# Fitting a nanobody to a helix-turn-helix regulator

A surface that mixes charged glutamates with small nonpolar residues and exposed backbone poses a chemical problem: a binder must cover the greasy parts while compensating the polar groups for any water it displaces. The site here belongs to a helix-turn-helix transcriptional regulator from Betaproteobacteria.

Target sequence: MTVAMKPIYLDIESVSAAISLSPAVIHKLVRQEQFPKPRALSGRRVGWLTREVEEWAEARSPSEFLPPPKCGTGRRKAASEGIQQ

Starting nanobody: EVQLVESGGGVVQPGRSLRLSCAASGFIFSESALHWVRQAPGKGLEWIGNISRYGTTNYNPSLKSLVTISRDDSTNTLYLQMNSLRAEDTAIYYCARIKATLTSHIRLEYYMNSWGKGTLVTVSS

Here is the predicted structure of the unmutated complex.
């Protein structure tokens, strides 16, 4: 069985790459309670739960959406950007 | 499966207030961020705002003085309070849940996962 697995925890560099914000901005957001707090892993190592980073991303203000089906029958305005899949 | 059902729309006079509800099922509501979006007749989608699992709200700057989003996790219900309604607020109002997933290349990908059927708000002139 071969399964493509995403990491359970992300270090600061991986979080920075995933959300396109610098580590300094990420630490600021944590202090402001606007980003998930890291978890203690081992010794002085910390990490962010991947699911919590995804949940944070799901709460950001998106610039564009794919339009919904209108009244379930759907005539959509073509206004999507890279939010797709 | 996932369902989002908006209610509370109707005809209102300009200057009045209206509260819309979105009943959710089929997912863990308390762990989800939720969005309000509207579409005026003949126009594209306009994002109104969202609320995180922690209750933190973000609003479209052009609307923030007019709207308040709240959630009640005990009833799995999302709310949109709209004040000082204007004719331009006439639209179909949708609630939505957006999904994000981390790819193997450590990039977030977003997609609109679930939408309600919408509720019509008509502000009479």
């Amino acid at each position: 069985m071969t399964v493509a697995m995403k990491p359970i925890y992300l270090d600061i560099e991986s979080v920075s790459a995933a959300i396109s914000l610098s580590p300094a901005v990420i630490h600021k957001l944590v202090r402001q309670e606007q980003f998930p707090k890291p978890r203690a892993l081992s010794g002085r190592r910390v990490g962010w739960l991947t699911r919590e980073v995804e949940e944070w991303a799901e709460a950001r203000s998106p610039s564009e959406f794919l339009p919904p089906p209108k009244c379930g029958t759907g005539r959509r305005k073509a206004a999507s950007e890279g939010i797709q899949q | 499966e996932v369902q989002l059902v908006e209610s509370g729309g109707g005809v209102v006079q300009p200057g009045r207030s209206l509260r819309l509800s979105c009943a959710a099922s089929g997912f863990i509501f308390s762990e989800s961020a939720l969005h309000w979006v509207r579409q005026a007749p003949g126009k594209g989608l306009e994002w109104i705002g969202n609320i995180s699992r922690y209750g933190t709200t973000n609003y479209n700057p052009s609307l923030k003085s007019l709207v308040t989003i709240s959630r009640d996790d005990s009833t799995n219900t999302l709310y949109l309070q709209m004040n000082s309604l204007r004719a331009e607020d006439t639209a179909i109002y949708y609630c939505a849940r957006i999904k994000a997933t981390l790819t193997s290349h450590i990039r977030l990908e977003y997609y609109m996962n679930s939408w309600g059927k919408g509720t019509l708000v008509t502000v009479s002139s």

All structures and binding effects here are model predictions, and experiments might show something different. Numbering is sequential along each chain, with no antibody scheme, and residues belong to the nanobody unless assigned to the target. Each mutant is compared with the current lead, initially the starting design.

## Mutant 1

Q: What happens when H35->Y in CDR1 joins I106->Y and Y111->R in CDR3?

A: The combination is predicted to weaken binding. H35 normally hydrogen-bonds to the backbone of target E58 and touches target P62, I106 rests against target P7, S14 and A18, and Y111 has no stable partner. Bulkier tyrosines may fit poorly, but the mutant cannot be placed reliably and no single mutation can be blamed.

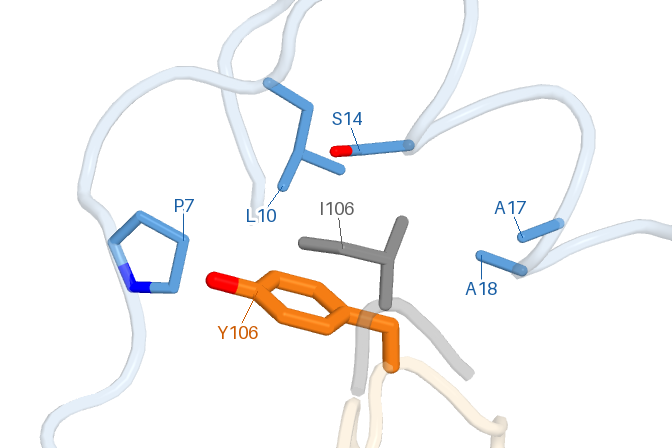
I106->Y is shown near target P7, S14 and A18, with the old side chain gray, the new one orange and target residues blue. These views use one predicted model apiece and draw its polar contacts as dashes; the text goes by what most predictions agree on, which may be fewer bonds.

## Mutant 2

Q: What does Y110->R do in CDR3?

A: Predicted binding stays about level, so the lead is unchanged. Arginine keeps the tyrosine's packing on target A57, hydrogen-bonds to that residue's backbone and pairs its own backbone with that of target A78. Meanwhile T101 loses its hydrogen bond to target K6, which may offset these gains.

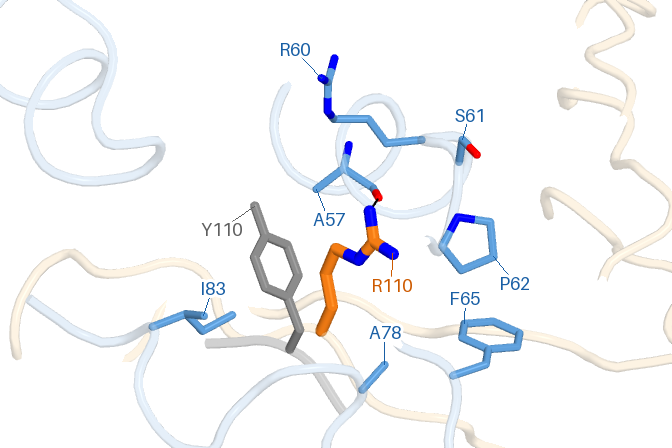
Y110->R appears beside target A57, F65 and A78.

## Mutant 3

Q: How do H35->G in CDR1 and L102->V and Y111->N in CDR3 fare?

A: They make little difference to modelled binding and are not kept. Glycine gives up the histidine's contacts, and position 111 stays unengaged. Valine loses leucine's reach to target L10 but preserves packing on target T50 and E54, plus the backbone hydrogen bond to the latter. In the shifted pose, new packing by I98 and A100 may compensate.

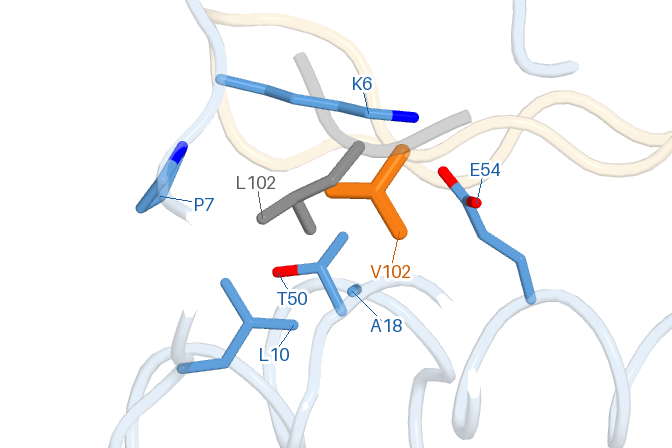
L102->V is drawn with target L10, T50 and E54.

## Mutant 4

Q: What follows from I98->H, near the start of CDR3?

A: Binding is predicted to weaken. Isoleucine lies against target P62 and F65, two nonpolar rings in a loop. A flat, more polar histidine probably suits that patch less well, although its own placement is uncertain.

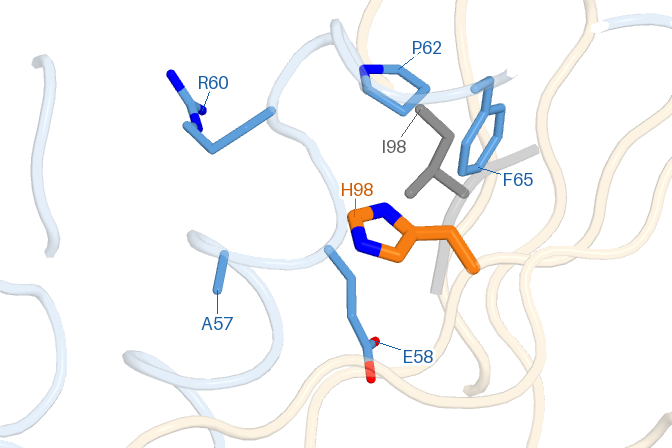
I98->H is shown with target E58, P62 and F65.

## Mutant 5

Q: Does R53->K in CDR2 change anything?

A: Computed binding hardly moves, and arginine stays. Lysine retains both the packing and the salt bridge with target E55, suggesting that either positive side chain serves. The pose shifts and H35 and framework L45 shed contacts with target prolines, at no evident net cost.

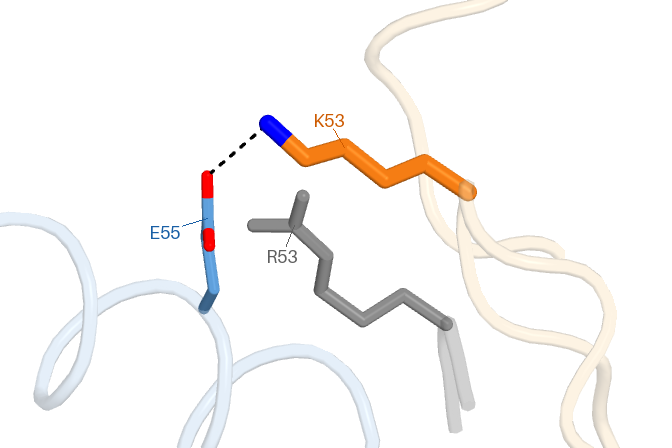
R53->K appears next to target E55.

## Mutant 6

Q: What is the effect of Y111->I in CDR3?

A: It is predicted to be roughly neutral and is not adopted. Neither side chain touches the target consistently, so removing the ring presumably sacrifices little. A shift in pose takes L45 off target P67.

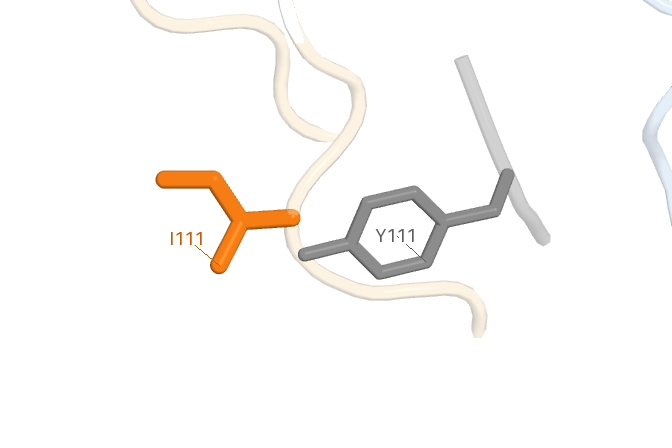
Y111->I is shown with the old binder laid onto the new pose and no target residue near enough to draw.

## Mutant 7

Q: What about T101->L, Y110->H and Y111->N together in CDR3?

A: This set is predicted to weaken binding. Leucine lacks the hydroxyl with which T101 can hydrogen-bond to target K6, and histidine offers less surface than Y110 lays on target A57. Either could matter, but the model gives no dependable arrangement to check.

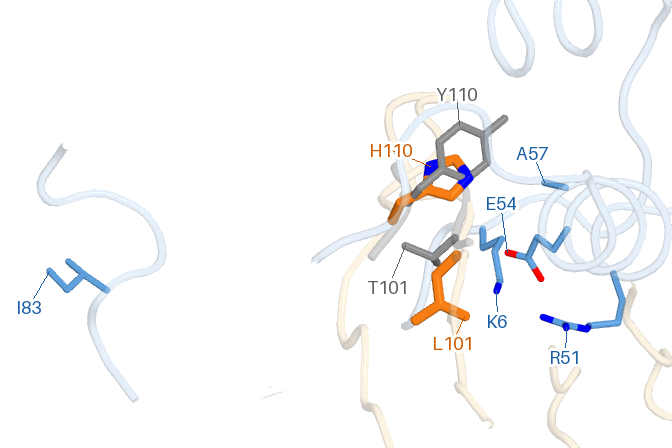
Y110->H and T101->L are drawn with target K6, E54 and A57.

## Mutant 8

Q: How does the design respond to L102->D, I106->R and Y110->K in CDR3?

A: Binding is predicted to weaken sharply. All three original residues pack against the target: L102 on its L10, T50 and E54, I106 on its P7, S14 and A18, and Y110 on its A57. Charges are costly to bury, and aspartate could also repel target E54. These remain inferences, since the mutant's pose is unresolved.

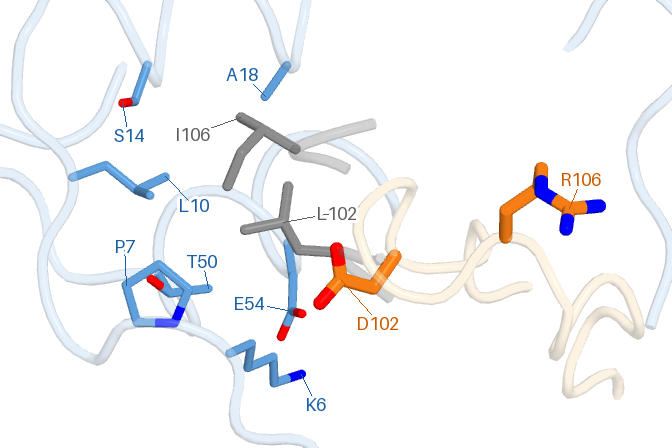
L102->D and I106->R, laid onto the earlier design's pose, appear with target P7, A18, T50 and E54.

## Mutant 9

Q: What does I98->V do at the base of CDR3?

A: Expected binding is much the same, so isoleucine remains. Valine, one carbon smaller, still meets target F65 but no longer target P62. As the pose adjusts, Y54 reaches target E55 while N50 and T101 lose hydrogen bonding. A smaller branched hydrocarbon seems adequate here.

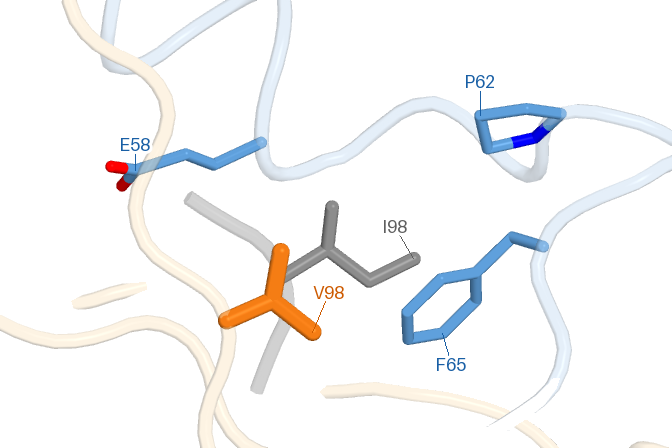
I98->V is shown beside target E58, P62 and F65.

## Mutant 10

Q: What comes of L108->R, Y111->Q and M112->I in CDR3?

A: Weaker binding is predicted. In the current lead, L108 nestles among target A18, I19, E54 and A57, while M112 leans on target F65. Arginine may be too long and polar for the leucine's mostly hydrophobic niche, but without a trustworthy pose or separate tests, the cause stays open.

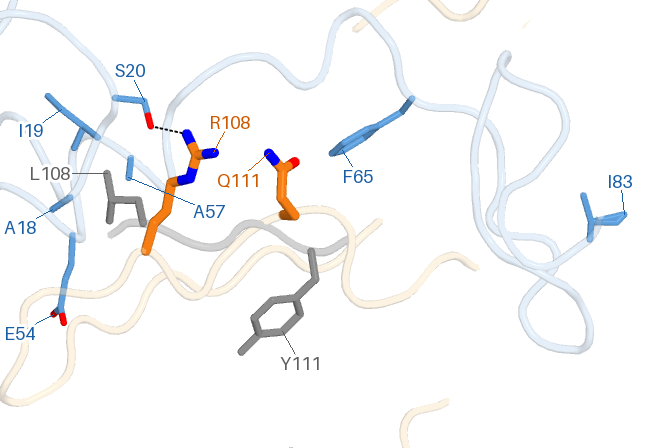
L108->R and Y111->Q are drawn with target A18, I19, E54 and A57.

## Mutant 11

Q: Does L102->I, a swap between isomers in CDR3, matter?

A: It is predicted to strengthen binding, and this mutant becomes the current lead. Isoleucine trades target L10 for target A18 and V53, keeping the packing on target T50 and E54 and the backbone hydrogen bond to the latter. Branching nearer the backbone may fit better between these helical segments. The pose also shifts, giving T101 a hydrogen bond to target E54 while H35 and L45 lose proline contacts.

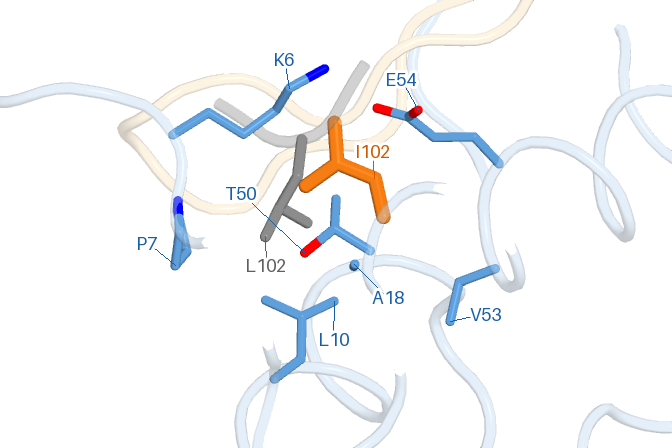
L102->I appears among target L10, A18, T50, V53 and E54.

## Mutant 12

Q: And the opposite swap further along CDR3, I106->L?

A: The prediction is essentially unchanged binding, and I106 stays. Leucine touches only target S14, whereas isoleucine also reaches target P7 and A18. The contacts do not explain why that loss costs so little.

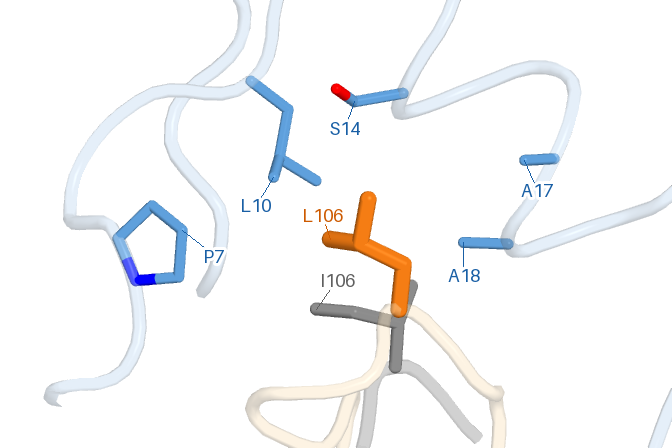
I106->L is shown with target P7, S14 and A18.

## Mutant 13

Q: What do K99->R, Y110->R and Y111->W do together in CDR3?

A: They are predicted to strengthen binding, and all three enter the current lead. K99 only grazes target E58, whereas R99 forms a salt bridge with it. Y110, which in the preceding lead contacts target F65 and A78, gives way to an arginine that packs on target A57 and hydrogen-bonds to the backbone of target A57, R60 and S61. Its several hydrogen-bond donors are well suited to backbone carbonyls. W111 lies against target K77, where tyrosine merely brushes target A78.

Y110->R alone is neutral in the starting design, so the gain may depend on its companions or on I102.

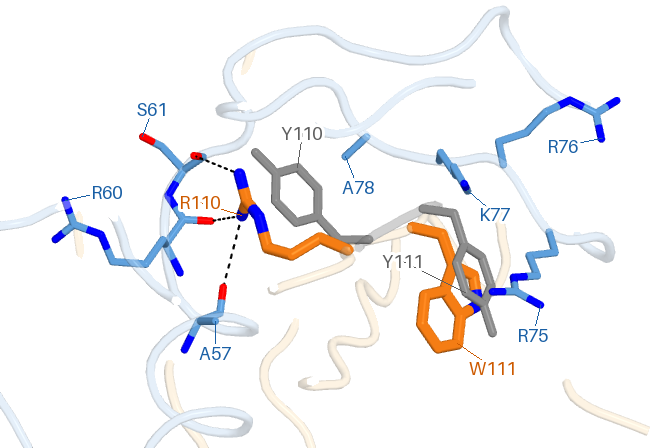
Y110->R and Y111->W appear with target A57, R60, S61 and K77, with the old binder laid onto the new pose.

## Mutant 14

Q: How do E109->H, M112->L and N113->G, late in CDR3, fare?

A: Binding is predicted to strengthen, and the trio is carried forward. Position 109 has no regular partner before or after, leucine touches target F65 less than methionine does, and glycine drops faint contacts with target G74 and R75. Although L45 gains packing on target L66, the contacts explain little. Removing a negative charge near an acidic site, or letting the loop bend at glycine, might help.

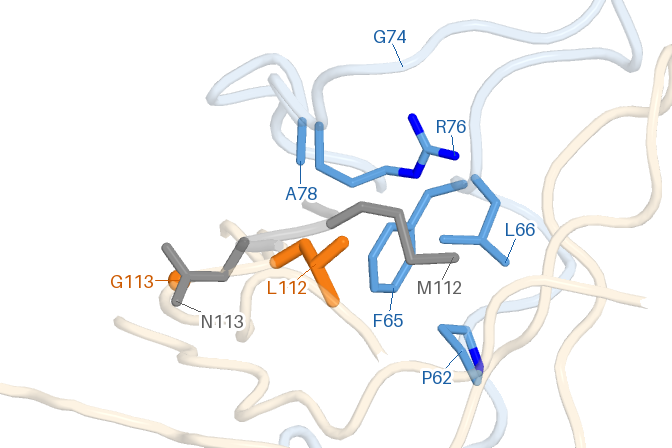
M112->L and N113->G are drawn with target F65, L66 and G74.

## Mutant 15

Q: What happens with I102->N, H109->Q and R110->M in CDR3?

A: These mutations are predicted to weaken binding greatly. Asparagine puts a polar amide where I102 meets target A18 and V53, and methionine cannot supply arginine's hydrogen bonds to the target backbone. H109 has no lasting contact to lose. The first two losses are plausible causes, though no reliable structure emerges.

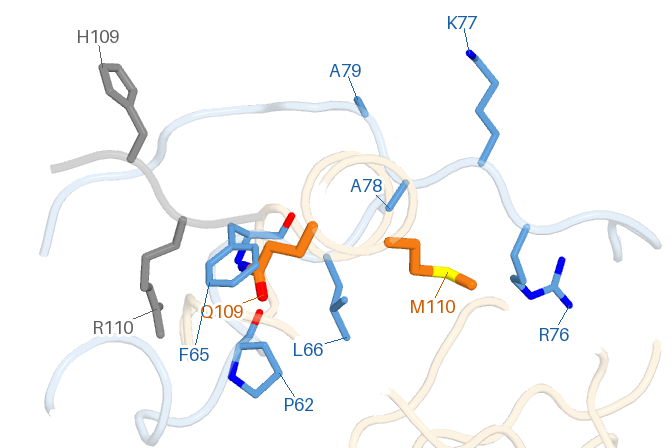
R110->M and H109->Q, laid onto the earlier design's pose, appear with target P62, F65 and K77.

## Mutant 16

Q: What is the result of I98->G, R110->S and L112->F in CDR3?

A: A large weakening of binding is predicted. Glycine gives up the packing on target P62 and F65. Serine still touches target F65 but loses arginine's hydrogen bonds, and in the shifted pose R99 loses its salt bridge to target E58. New packing, including F112 against target F65 and P67, apparently cannot compensate.

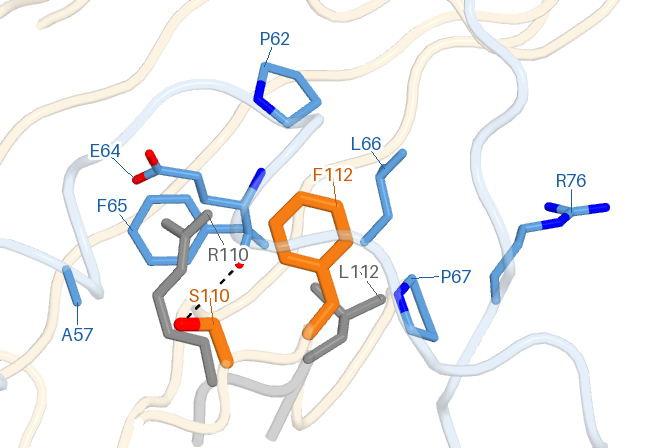
R110->S and L112->F are shown with target A57, F65 and P67.

## Mutant 17

Q: What does I98->G do alone?

A: It is predicted to weaken binding, so the current lead stands. Without a side chain, position 98 leaves target P62 and F65 and only skims target E58. The R99 salt bridge disappears again, although N50 and N58 gain hydrogen bonds to the target backbone. The decline is milder than in mutant 16, suggesting that R110->S, L112->F or both add to the harm there.

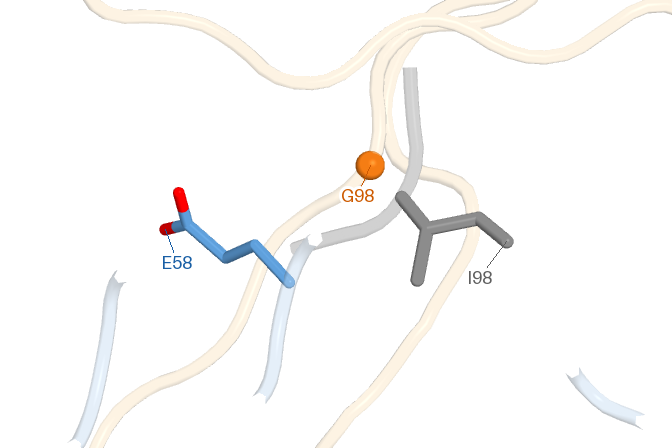
I98->G appears near target E58, with the old binder laid onto the new pose.

## What this target wants

The best design is mutant 14, which carries K99->R, L102->I, E109->H, Y110->R, Y111->W, M112->L and N113->G. It is predicted to bind far more strongly than the start, with moderate confidence in the modelled interface.

Final nanobody: EVQLVESGGGVVQPGRSLRLSCAASGFIFSESALHWVRQAPGKGLEWIGNISRYGTTNYNPSLKSLVTISRDDSTNTLYLQMNSLRAEDTAIYYCARIRATITSHIRLHRWLGSWGKGTLVTVSS

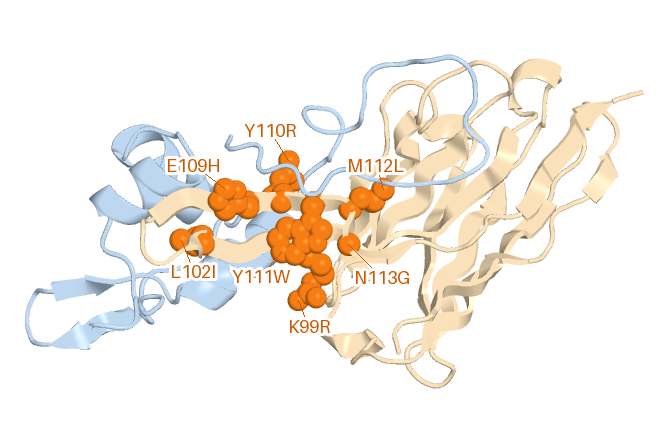
The whole final complex shows the target in pale blue, the binder in pale orange and the side chains that differ from the start as orange spheres.

The predictions favor an interface carried mainly by CDR3, with branched hydrocarbons at its packing positions: isoleucine or valine at 98 against target F65, and isoleucine at 102 against target A18, T50 and V53. Isoleucine or leucine serves at 106, and leucine remains at 108.

Around these, they favor a positive residue at 53 for target E55 and, as a group, R99 for target E58, R110 for the backbone of target A57, R60 and S61, and W111. H109, L112 and G113 are likewise supported only together.

They disfavor histidine or glycine at 98. Combinations that put charged or strongly polar residues at 102, 106 or 108, or that remove R110 once its hydrogen bonds are established, are also predicted to weaken binding.